Side-chain chemistry of a minibinder against a TusC homolog

This site on the TusC homolog of Aliivibrio fischeri posed a mixed chemical problem. Its strands offered nonpolar side chains to cover, while the neighbouring helices and loops carried polar groups that need partners once water is displaced. A 78-residue minibinder was edited against it, and each trial was compared with the parent, the best design up to that point. Every structure and outcome here was computed rather than measured.

Target sequence: MNRLGFVFQSAPHSTSKGREGLDAILAASAYSEDIQIFFIGDGVLQLLKNQEPEKILSRDYISGFKMLELYDLEEIFVCQNAMGNRGIKEEYLLIDVDSISNKDINEKLSQCDQIMVF

Starting binder: PPFTEEEVVAEGRAYLDAHPEKRERLLEALRASEPGRLSAEAYRILAEAFNADPDGPDGDRRQQLLFEFADILLREVQ

Trial 1 made D60→W/Q63→N in the binder's helix 4. D60 had formed a salt bridge with target R86, while Q63 touched target I40 and hydrogen-bonded to N106. The edits weakened predicted binding. W60 rested against target N81 and N102 without the salt bridge, and the shorter N63 lost the hydrogen bond. Either loss could have been responsible.

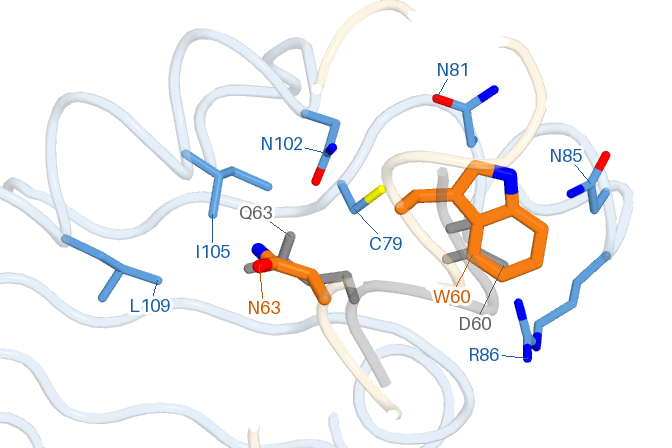
D60→W/Q63→N near target N81, R86 and N102, with old side chains gray, new ones orange and target residues blue. These views use one predicted model apiece and draw its polar contacts as dashes; a bond that most other predictions lack is treated as absent in the text.

Trial 2 made R44→Q/F67→W. R44, in helix 3, had hydrogen-bonded to the backbone of target S110, and F67, in helix 4, lay against target V7, Q9, I40 and V117. This variant was predicted to bind far more loosely. Q44 only grazed S110, and W67 lost V7, perhaps because the larger ring fitted poorly.

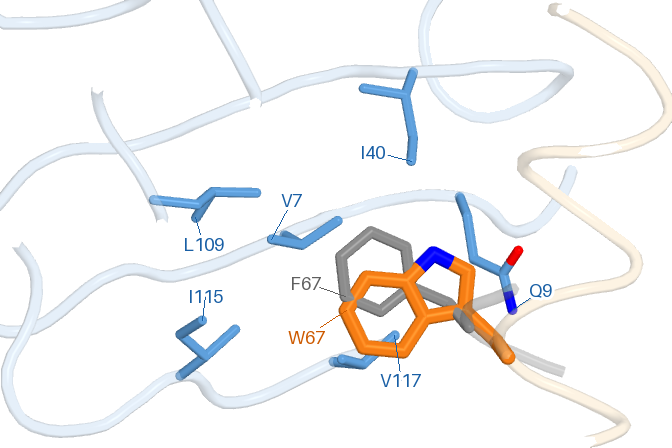
F67→W beside target V7, Q9, I40 and V117.

Trial 3, R44→L/D60→L, replaced the charged partners of target S110 and R86. It rendered the binder far less potent in the predictions. L44 still touched S110, and L60 reached target I40, G41, C79 and A82, but this packing apparently could not replace the hydrogen bond and salt bridge.

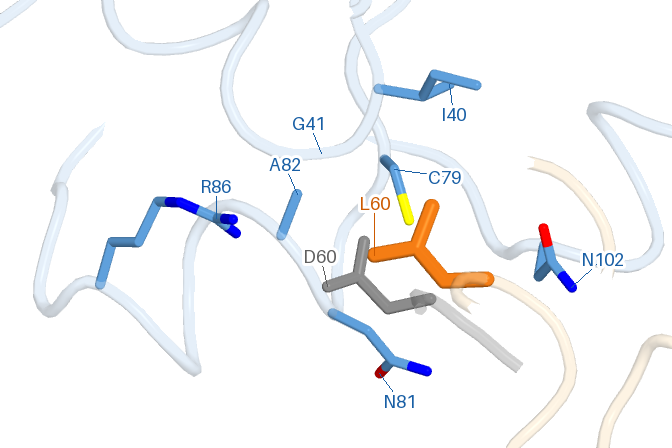
D60→L among target I40, C79, A82 and R86.

Trial 4 made R37→V/G59→A/F67→L. Loop residue R37 had hydrogen-bonded to target Q114, the backbone of G59 in helix 4 had bonded to target N102, and F67 covered the nonpolar patch. Predicted binding was about unchanged, and the parent stayed. V37 touched target Q114 and M116, A59 touched N102, and L67 kept only target V117. Leucine seemed tolerable, although other changes may have offset a cost.

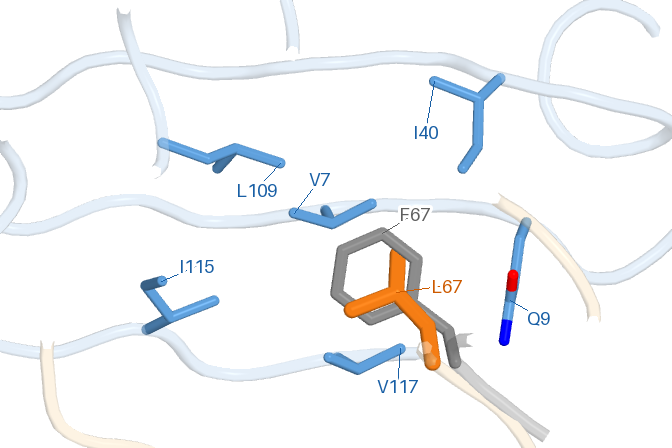
F67→L beside target V7, I40 and V117.

Trial 5, E34→Y/R44→S, changed a loop residue with no steady target contact and the arginine bonded to target S110. The resulting binder was expected to bind far more loosely. It could not be placed reliably on the target, so no contacts explain the result, but every trial replacing R44 had fared similarly.

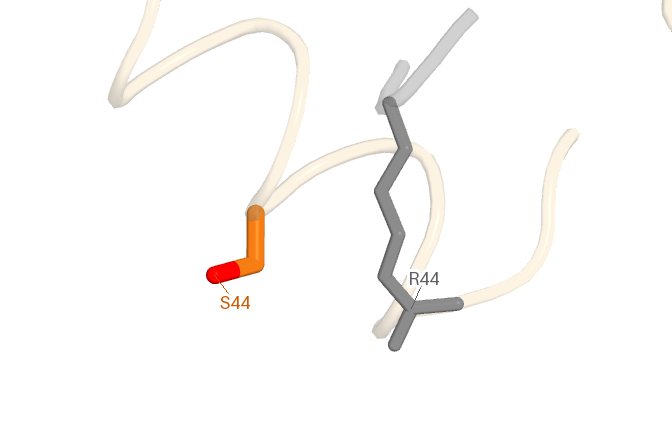
R44→S, with the old binder laid onto the new pose and no target residue near enough to draw.

Trial 6 made P2→E/Y43→F/P54→G. Y43, in helix 3, had hydrogen-bonded to target N106. Of the loop prolines, P2 made no lasting contact and P54 lay against target N102 and K103. The modelled binder was about as potent as before, and the edits were dropped. F43 still touched target N106, L109 and I115, suggesting that the ring mattered more than its hydroxyl. G54 kept a backbone bond to N102.

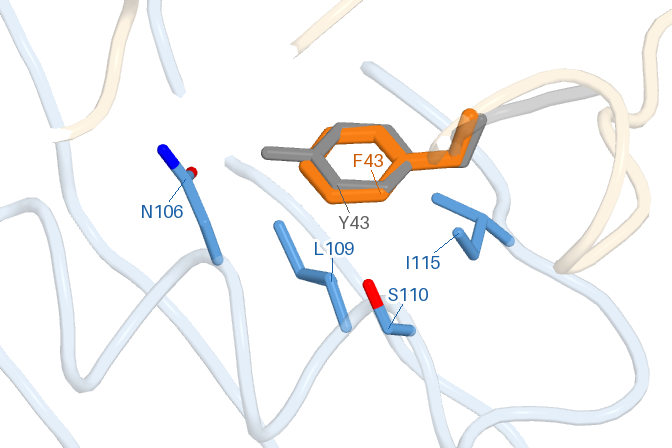
Y43→F beside target N106, L109 and I115.

Trial 7 made A40→K/Q64→E. A40, in helix 3, had only brushed target S110, C112 and D113, while Q64, in helix 4, bonded to the backbone of target Q9. The pair strengthened predicted binding and became the parent. K40 lay along target Q111, C112 and D113, forming both a backbone hydrogen bond and a salt bridge with D113. Since E64 lost its bond, the lysine was the likelier contributor, though it was not tested alone.

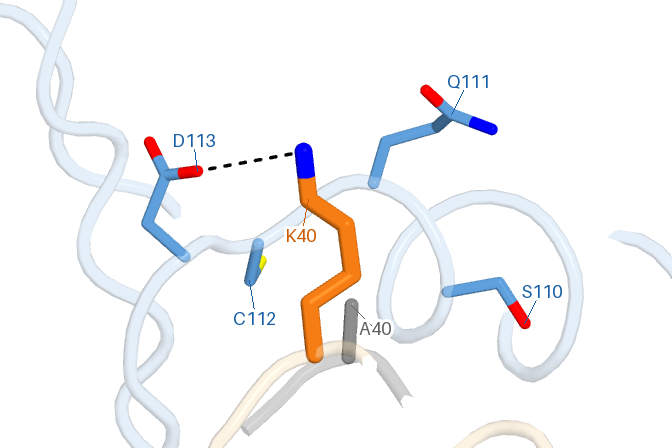
A40→K beside target Q111, C112 and D113.

Trial 8 made R37→V/D60→Q. In this parent, R37 touched target M116 and D60 hydrogen-bonded to target N81. The variant was predicted to bind slightly more tightly and was carried forward. V37 touched target Q114 as well as M116, while Q60 reached target C79 and bonded to the backbone of A82. Either could have supplied the small gain.

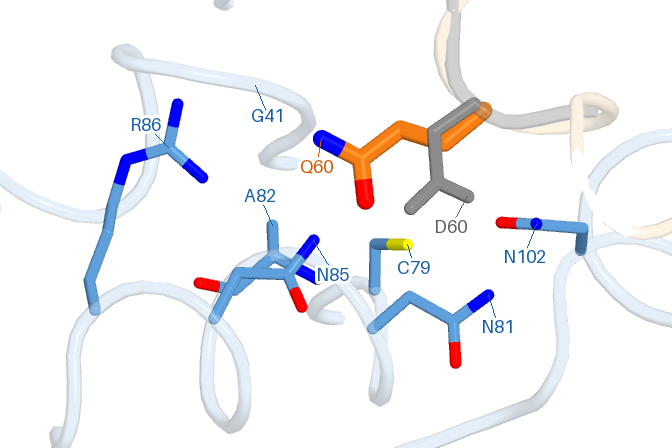
D60→Q near target C79, N81 and A82.

Trial 9 made G36→L/E64→S. Loop residue G36 had skimmed target I115 and M116, and E64 had skimmed target Q9, I40 and G41. The edits rendered the modelled binder less potent. L36 gained packing and a backbone bond with target V117, but binder V37 lost target Q114 and M116, and S64 made little contact. The loop may have traded away more than it gained.

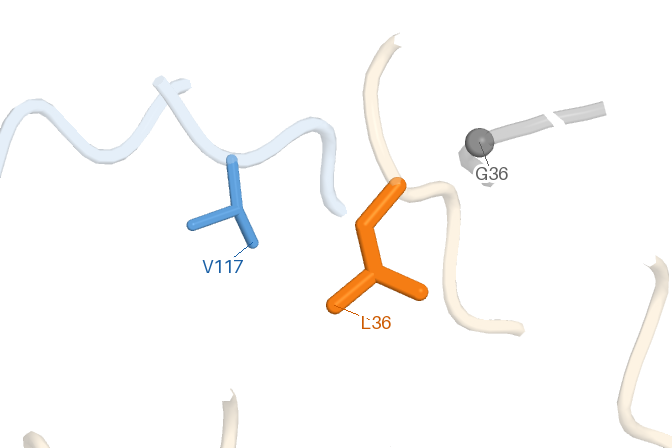
G36→L beside target V117.

Trial 10, K40→Y/D55→E, changed the lysine paired with target D113 and a loop aspartate touching target K103. It greatly weakened predicted binding. Y40 kept the backbone bond but lost the packing and salt bridge, and a new salt bridge from E55 to K103 apparently did not compensate.

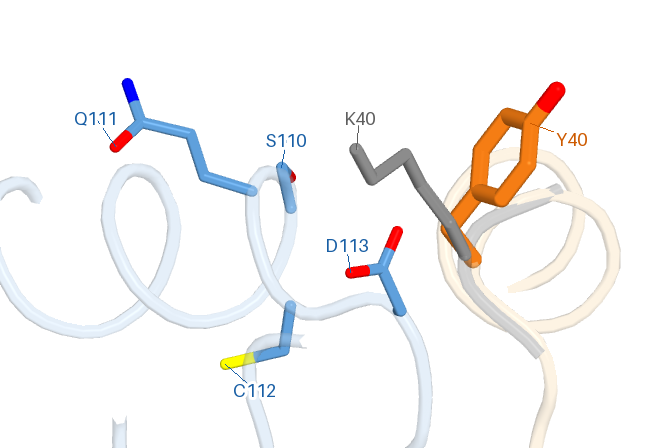
K40→Y beside target Q111, C112 and D113.

Trial 11 made L38→I/N51→L/Q60→D. In the binder's loops, L38 had paired backbones with target I115, and N51 had no steady partner. Q60 touched target C79, N81 and A82. The variant was predicted to bind more tightly and became the parent. I38 kept the pairing, L51 settled against target N106, and D60 hydrogen-bonded to target N81 and N102. The added leucine packing plausibly helped, but the effects were not separated.

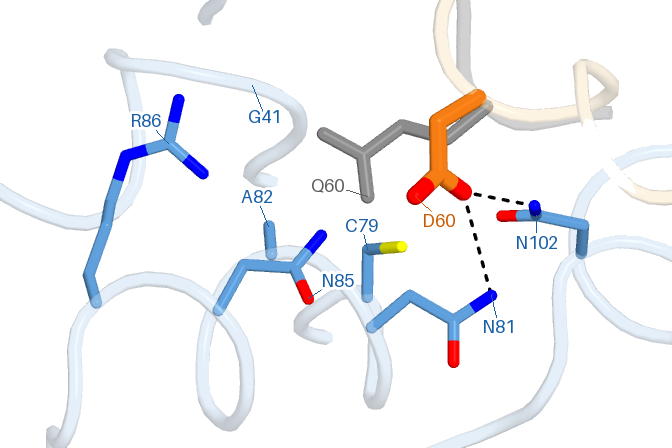
Q60→D near target N81, A82 and N102.

Trial 12 made A47→T/E64→Y/F67→M. A47, in helix 3, had grazed target N106, E64 had grazed target Q9, and F67 covered target V7, I40, L109 and V117. The edits left the binder less potent by prediction. T47 changed little and Y64 leaned on Q9, while M67 met only Q9 and V117. Thinner coverage of the patch was a likely cost, as was binder R44 losing target S110.

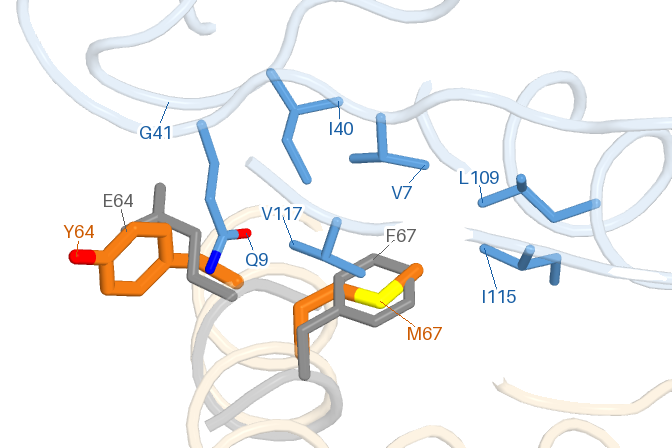
E64→Y/F67→M near target V7, Q9, I40 and V117.

Trial 13 made D55→H/F67→A. D55 had bonded to the backbones of target N102 and K103, and F67 covered the same patch. Predicted binding weakened sharply. H55 found no steady partner, neighbouring P54 lost its contacts, and A67 scarcely reached the target. Both the loop and the nonpolar contact probably suffered.

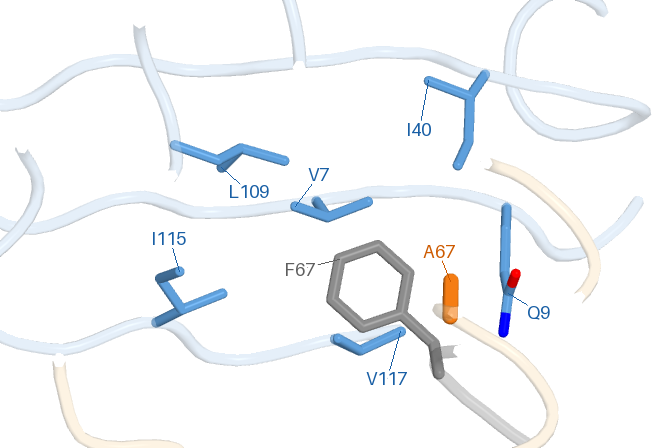
F67→A beside target V7, I40, L109 and V117.

Trial 14, D55→W/D60→T, replaced the aspartates bonded to target N81, N102 and K103. This variant was predicted to bind more loosely. W55 touched K103, and T60 touched target C79, N81 and N102, but neither hydrogen-bonded, and binder P54 again lost its contacts. Packing seemed a poor substitute on this polar surface.

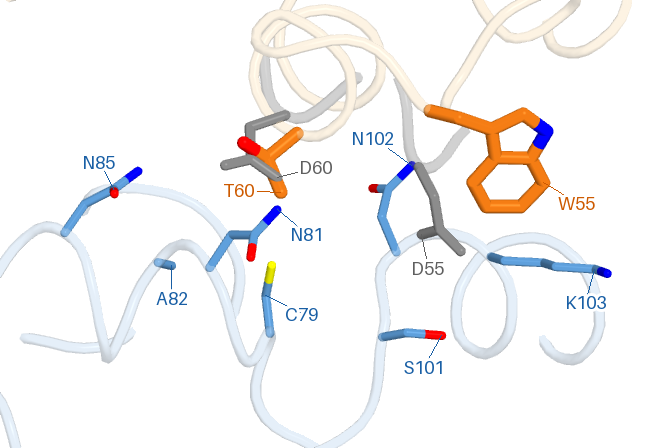
D55→W/D60→T near target N81, N102 and K103.

The best design came from trial 11. It carried R37→V/L38→I/A40→K/N51→L/Q64→E, with position 60 back at aspartate, and was predicted to bind far better than the start, with a confidently modelled interface.

Final binder: PPFTEEEVVAEGRAYLDAHPEKRERLLEALRASEPGVISKEAYRILAEAFLADPDGPDGDRRQELLFEFADILLREVQ

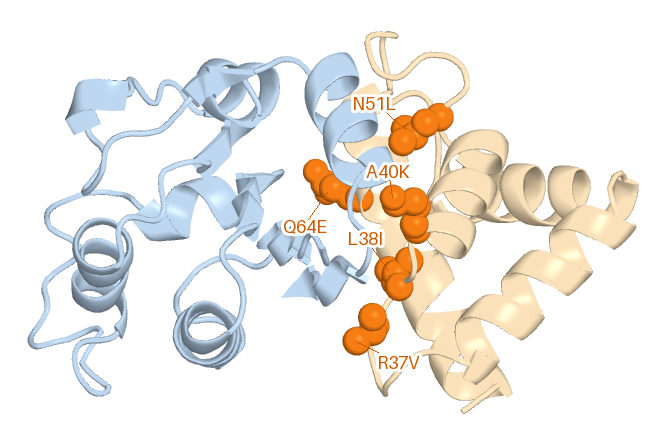
The whole final complex, with the target pale blue, the binder pale orange and side chains that differ from the start as orange spheres.

The predictions favored a binder with lysine at 40 for target D113, arginine at 44 for the backbone of target S110, and an aromatic ring at 43 against target L109 and I115. Phenylalanine at 67 covered the nonpolar patch most fully. Leucine there was tolerated, whereas variants carrying tryptophan, methionine or alanine fell behind.

On the polar side, they favored aspartate at binder position 55 and aspartate or glutamine at 60, hydrogen-bonding around target N81 and N102. Binder V37 and L51 added packing, and the backbone at 38 paired with target I115. Because edits always came in groups, these preferences remain inferences. The most consistent warning was against replacing R44 or giving up hydrogen bonds and salt bridges at 40, 55 and 60 for nonpolar bulk.